A nanobody against a Marinimicrobia imine deaminase

A phenylalanine at the end of a helix sits among methionine and leucine side chains, with acidic residues nearby, on the reactive intermediate/imine deaminase of a Marinimicrobia bacterium. This protein is the target, and the binder is a nanobody of 124 residues.

Target sequence: MKRPLSNKTNIPLGPYSQYICSDNYVFTSGQIGINPSSGKLINNNFDDQLLQILENISKLLEESGSSFNKIIKITIYLTDLSNFNELNSILSMFYENKDFDNLPARSTVQVSRLPKDALIEIDVVAKL

Starting binder: QVQLVESGGGLVQPGGSLRLSCAASGFTSGIVPMAWFRQAPGKEREGVSWLNPLSGSATYVDSVKDRFTISRHNANNTVYLQMNMLKPEDTAIYYCAATDLKKRPRGNYQPNYWGQGTQVTVSS

Co-folded model of the target and the binder:
Amino acid sequence: MKRPLSNKTNIPLGPYSQYICSDNYVFTSGQIGINPSSGKLINNNFDDQLLQILENISKLLEESGSSFNKIIKITIYLTDLSNFNELNSILSMFYENKDFDNLPARSTVQVSRLPKDALIEIDVVAKL
Amino acid sequence: QVQLVESGGGLVQPGGSLRLSCAASGFTSGIVPMAWFRQAPGKEREGVSWLNPLSGSATYVDSVKDRFTISRHNANNTVYLQMNMLKPEDTAIYYCAATDLKKRPRGNYQPNYWGQGTQVTVSS
Repeated sequence: MKRPLSNKTNIPLGPYSQYICSDNYVFTSGQIGINPSSGKLINNNFDDQLLQILENISKLLEESGSSFNKIIKITIYLTDLSNFNELNSILSMFYENKDFDNLPARSTVQVSRLPKDALIEIDVVAKL
Repeated sequence: QVQLVESGGGLVQPGGSLRLSCAASGFTSGIVPMAWFRQAPGKEREGVSWLNPLSGSATYVDSVKDRFTISRHNANNTVYLQMNMLKPEDTAIYYCAATDLKKRPRGNYQPNYWGQGTQVTVSS
């Protein structure tokens, strides 16, 4: 099992690894919209938090030897499902123009509250 | 101020090659989707190639697959389109386009910044 040895990623908020590599897969921890320079939530805007999460996940995957286009499962936690269509609109820009054969499996659910009062949290499973 | 500056167009014989460049500056986001579009005389503008800013993966319209290659040079923040085995039907004005995700209307993916275009003409 491989753990990060780099400080290119955010410092964990608690006792967990940012990602684990096992059996040709990468499993990330849940990511919220933390600005890596400040260590704090980037702001209270849904779009900005989502974009920050995607950048952070991309960096974690690169560090592990994977990449964004190797994601096979994405799990999304929202505090307000009214953002579902905006979530889809932003994610669609990164799935290479409607190539449905390359889309990850996905779950999207509403939760009562997220760490740091974030609006969205995402974890992924990707192939190495 | 966001700016997209294209270069590299010109006149070339069938079977020839050209390399287009798009120098991008003034973006505030670290994630900037960038693409090449083209508009042939009398036709609607069409997408040619896209570069995924998160994965680095490239996508192409079927008519240019295996002939065109999009790439990005991060140090210069420049996107390139290498066009090989050019055909007369590739004659068009080629546009560089980008989306500033922090400044777009919600629900809208369309590019919100465009270059002025560079002419590519393929004829003998």

Numbering runs sequentially along each chain, which makes the phenylalanine F94. Every structure and effect described here is computed by a predictive model rather than measured. Each design adds a mutation to the template, meaning the best design so far.

The predicted affinity for Y109R, in CDR3, is improved. The tyrosine lies against target M93, whereas the arginine lies against target S89. A positive charge may suit this acidic neighbourhood, although no new salt bridge appears to explain the gain. R109 enters the template.

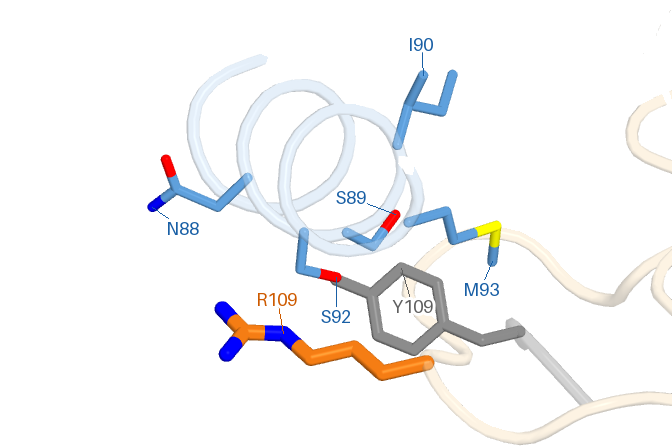
Y109R beside target S89, S92 and M93, with the old side chain gray, the new one orange and target residues blue. The close-ups each come from a single predicted structure, whose polar contacts are dashed; the discussion ignores those that don't recur across predictions.

Given P53Y, in CDR2, the design is expected to fall short of the template in binding. Proline rests on target F94, and with tyrosine the binder cannot be placed reliably. The large ring may not fit, or the loop may need proline's rigidity. P53 stays.

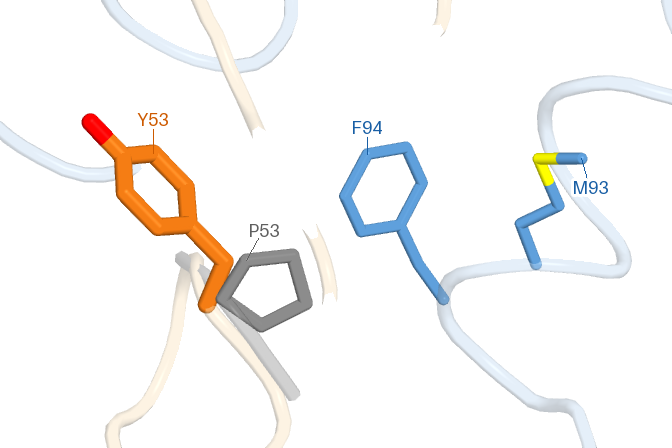
P53Y with target M93 and F94.

Swap in P33N, in CDR1, and the nanobody ends up a much weaker binder in the prediction. Proline touches target M93, while the asparagine design has no dependable binding geometry. A polar amide is probably a poor partner for this greasy patch, and the mutation is dropped.

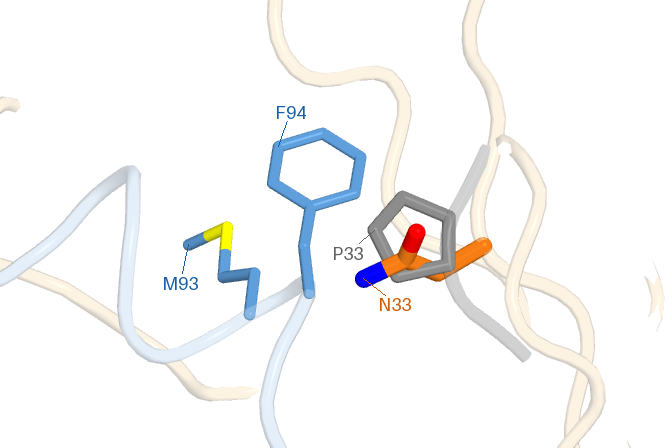
P33N with target M93 and F94.

The I31D design looks, as modelled, like a worse binder than the template. This CDR1 isoleucine leans on target F94, but aspartate finds no lasting partner, and binder P33 loses target M93 as well. The likely cause is the cost of drawing a carboxylate out of water onto a nonpolar surface. I31 is kept.

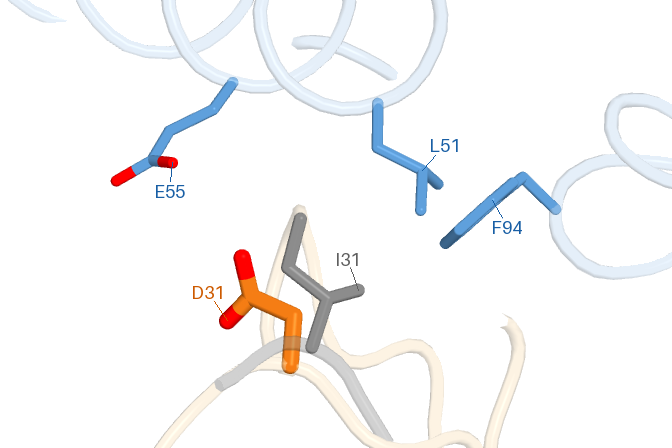
I31D near target L51, E55 and F94.

With T99R in CDR3, the computed outcome for binding is a decline. The compact threonine sits against target M93, and arginine leaves the binder's placement uncertain. There may be too little room for a long, charged side chain, and the template keeps threonine.

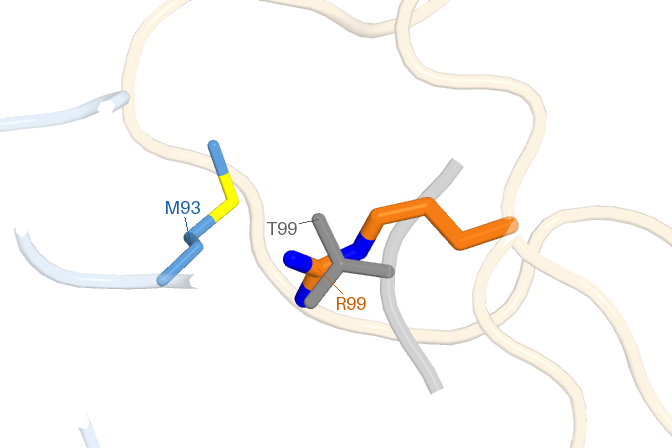
T99R beside target M93.

Predicted affinity is compromised by L54F, in CDR2. The binder's leucine nestles among target L54, S58, F68 and F94, and its backbone hydrogen bonds to S58. Phenylalanine keeps these neighbours and adds target E55, but the hydrogen bond goes. Binder P33 also parts from target M93, and binder R106 loses its salt bridge to target E86. The ring perhaps disturbs how the binder seats, and it is not retained.

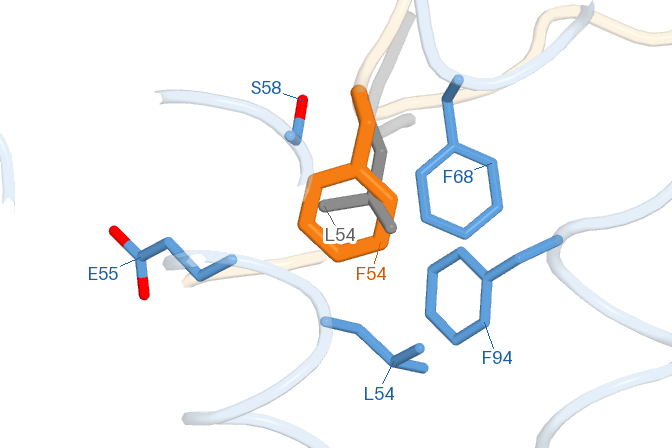
L54F among target L54, E55, S58, F68 and F94.

Given L101M, in CDR3, the design is expected to surpass the template in binding. Methionine preserves leucine's contacts with target L51, M93 and F94 and also reaches I90. Elsewhere, binder N52 settles against target F94, and binder R104 gains a salt bridge to target D47 and contact with I90, though binder P33 loses target M93. The longer, unbranched chain plausibly follows the hydrophobic surface more closely. M101 joins R109 in the template.

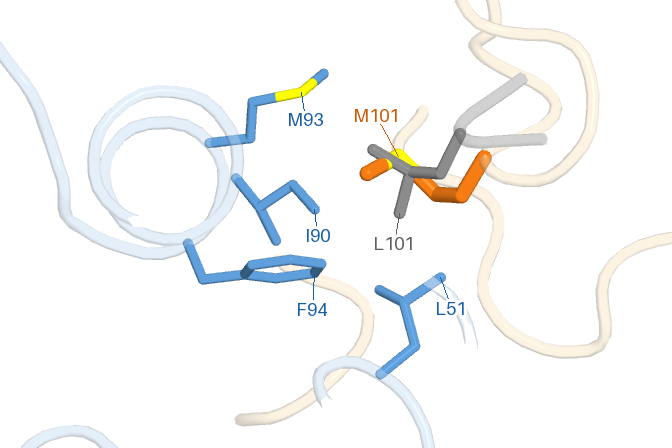
L101M with target L51, I90, M93 and F94.

Swap in R106S, in CDR3, and the modelled binder ends up weaker. Arginine forms salt bridges with target D47 and E86 and a hydrogen bond with N83, whereas serine offers only a hydrogen bond to E86. The backbone bond from binder G107 to target E86 also disappears. A short, neutral side chain apparently cannot replace the charge pairing, so R106 remains.

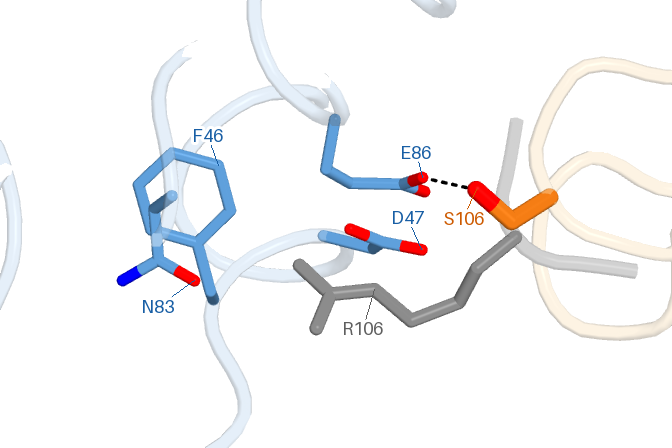
R106S near target D47, N83 and E86.

The S55A design looks, by computation, like neither a better nor a worse binder than the template. Either side chain at this CDR2 position touches target N69, suggesting that the hydroxyl adds little. Binder T59 picks up target N97 as binder W50 releases target K98. The template keeps serine.

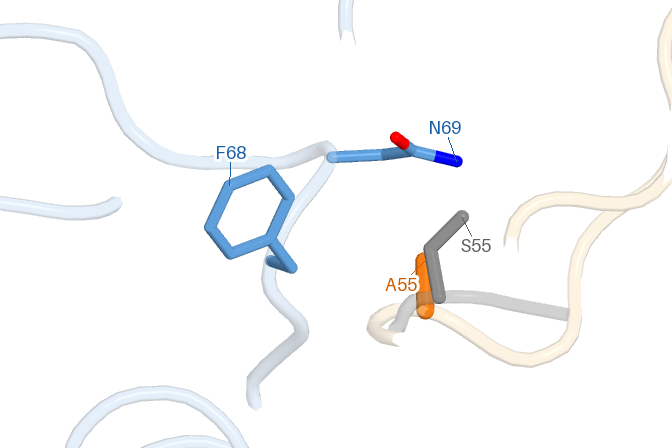
S55A beside target F68 and N69.

With L54Y in the binder, the predicted outcome for binding is a steep decline. Like phenylalanine, tyrosine adds contact with target E55 and forfeits the backbone hydrogen bond to S58. Binder I31 draws away from target L51 and binder N52 from target F94, and a new salt bridge from binder K102 to target D48 does not compensate. The hydroxyl may add a polar penalty to an already awkward ring. Leucine stays.

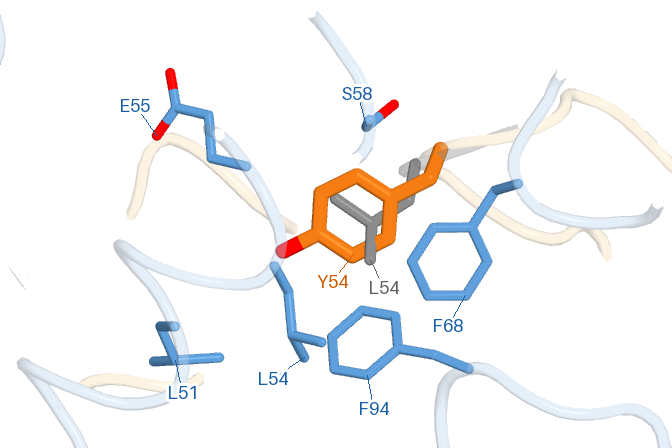
L54Y among target L54, E55, S58, F68 and F94.

Computed affinity for the binder mutation L54Q is severely compromised. Where leucine fits against target L54, F68 and F94, glutamine yields no trustworthy arrangement of the complex. The two are similar in size, so polarity is the likelier problem. The template is unchanged.

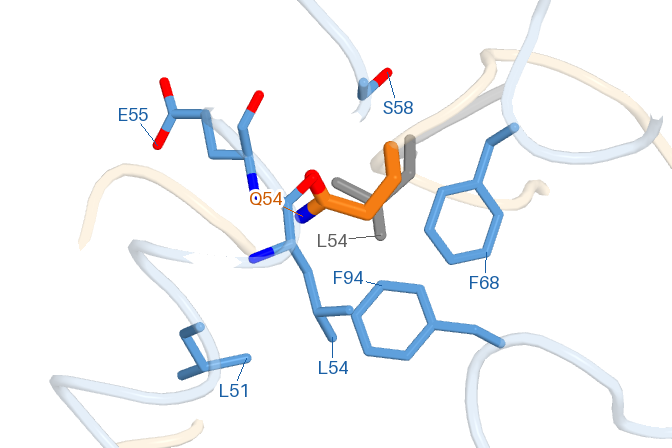
L54Q with target L54, S58, F68 and F94.

Given P33I, the design is expected to far surpass the template in binding. Proline by now only grazes target M93 and F94, while isoleucine presses against both. Binder R109 gains contact with target M93 as binder T99 loses it, and binder W50 and N52 give up packing on target K98 and F94, respectively. Taken with the asparagine result, this suggests that the position rewards nonpolar bulk. I33 is carried forward.

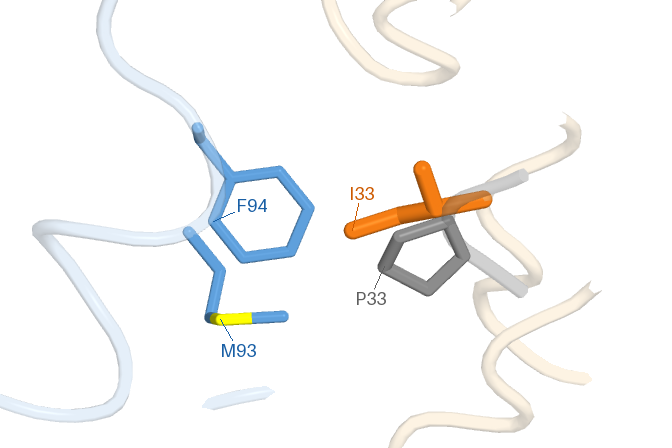
P33I with target M93 and F94.

Swap R106S into this updated template and the binder again ends up weaker in the prediction. The salt bridges to target D47 and E86 give way to a hydrogen bond with E86. Better packing in CDR1 seemingly does not make the charge dispensable, and arginine is retained.

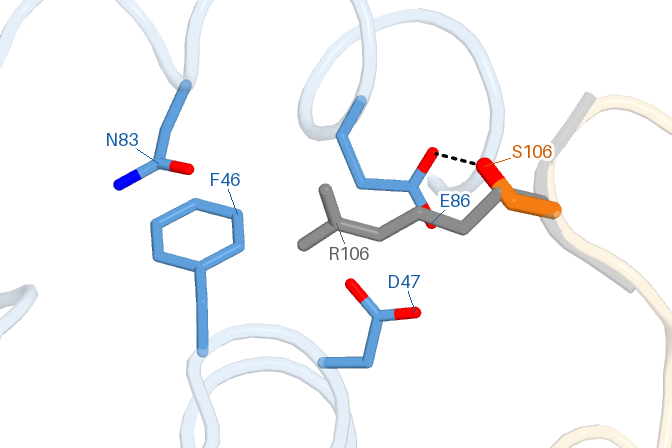
R106S with target F46, D47, N83 and E86.

The L54I design looks, as modelled, like a worse binder than the template. Isoleucine keeps the nonpolar partners and the backbone bond to target S58, but trades packing against S58 for E55. Binder S55 loses target N69, while CDR3 gains contacts with target M93 and D48. These mixed changes do not clearly explain the result, though branching near the backbone may fit less well. Leucine remains.

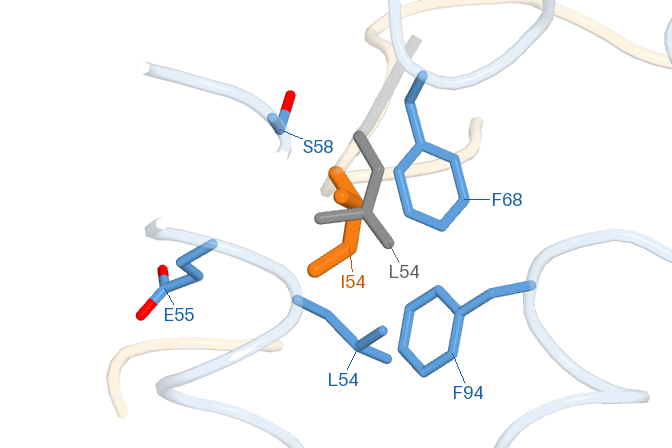
L54I among target L54, E55, S58, F68 and F94.

With I31V, the computed outcome for binding is essentially no change. Valine still meets target E55 and F94 but no longer reaches L51. Set beside the aspartate result, this implies that nonpolar character matters more here than length. The template keeps isoleucine.

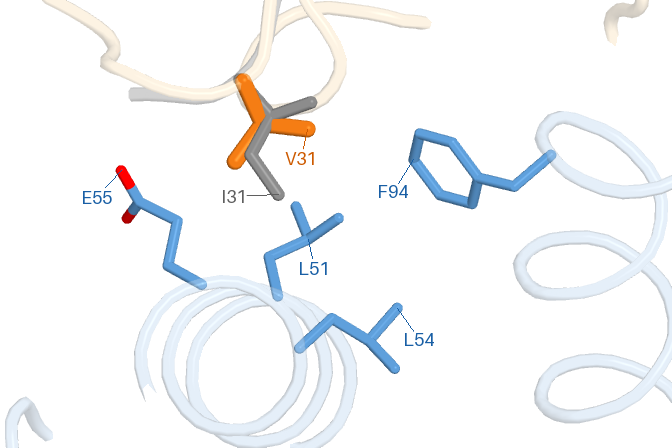
I31V near target L51, E55 and F94.

Predicted affinity for N52L, in CDR2, is badly compromised. Asparagine hydrogen bonds to the backbone of target F94, which a leucine side chain cannot do. The binder shifts, placing leucine against target L54, E55 and F94. Binder W50 now bonds to the backbone of target M93, but binder I31 loses target L51, E55 and F94. The asparagine probably holds the loops in register, and it is kept.

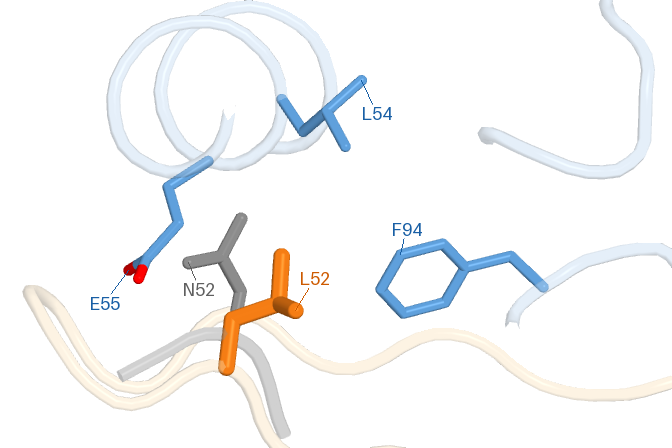
N52L with target L54, E55 and F94, the old binder overlaid on the new pose.

The best design overall carries P33I, L101M and Y109R. It is predicted to bind far better than the starting nanobody, and its interface is modelled with confidence.

Final binder: QVQLVESGGGLVQPGGSLRLSCAASGFTSGIVIMAWFRQAPGKEREGVSWLNPLSGSATYVDSVKDRFTISRHNANNTVYLQMNMLKPEDTAIYYCAATDMKKRPRGNRQPNYWGQGTQVTVSS

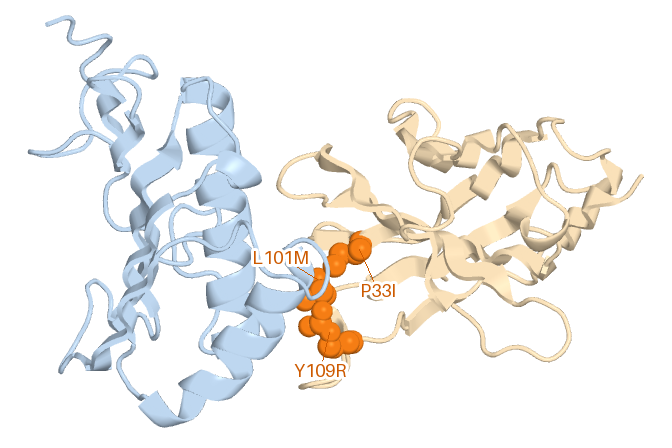
The final complex, with the target pale blue, the binder pale orange and side chains that differ from the start as orange spheres.

The predictions favor a binder that covers target M93 and F94 with well-fitted nonpolar side chains: isoleucine at 33, methionine at 101, isoleucine or valine at 31, and proline at 53. At binder position 54 they prefer leucine to the aromatic, polar and beta-branched alternatives tried. Around this core they favor binder N52 for its bond to the target backbone, arginine at 106 to pair with target D47 and E86, and arginine at 109 near target S92, while binder position 55 accepts serine or alanine. They argue against a polar or charged side chain at binder positions 31 and 33, a bulky one at 53 or 99, and any exchange that sacrifices the hydrogen bond at 52 or the charge at 106.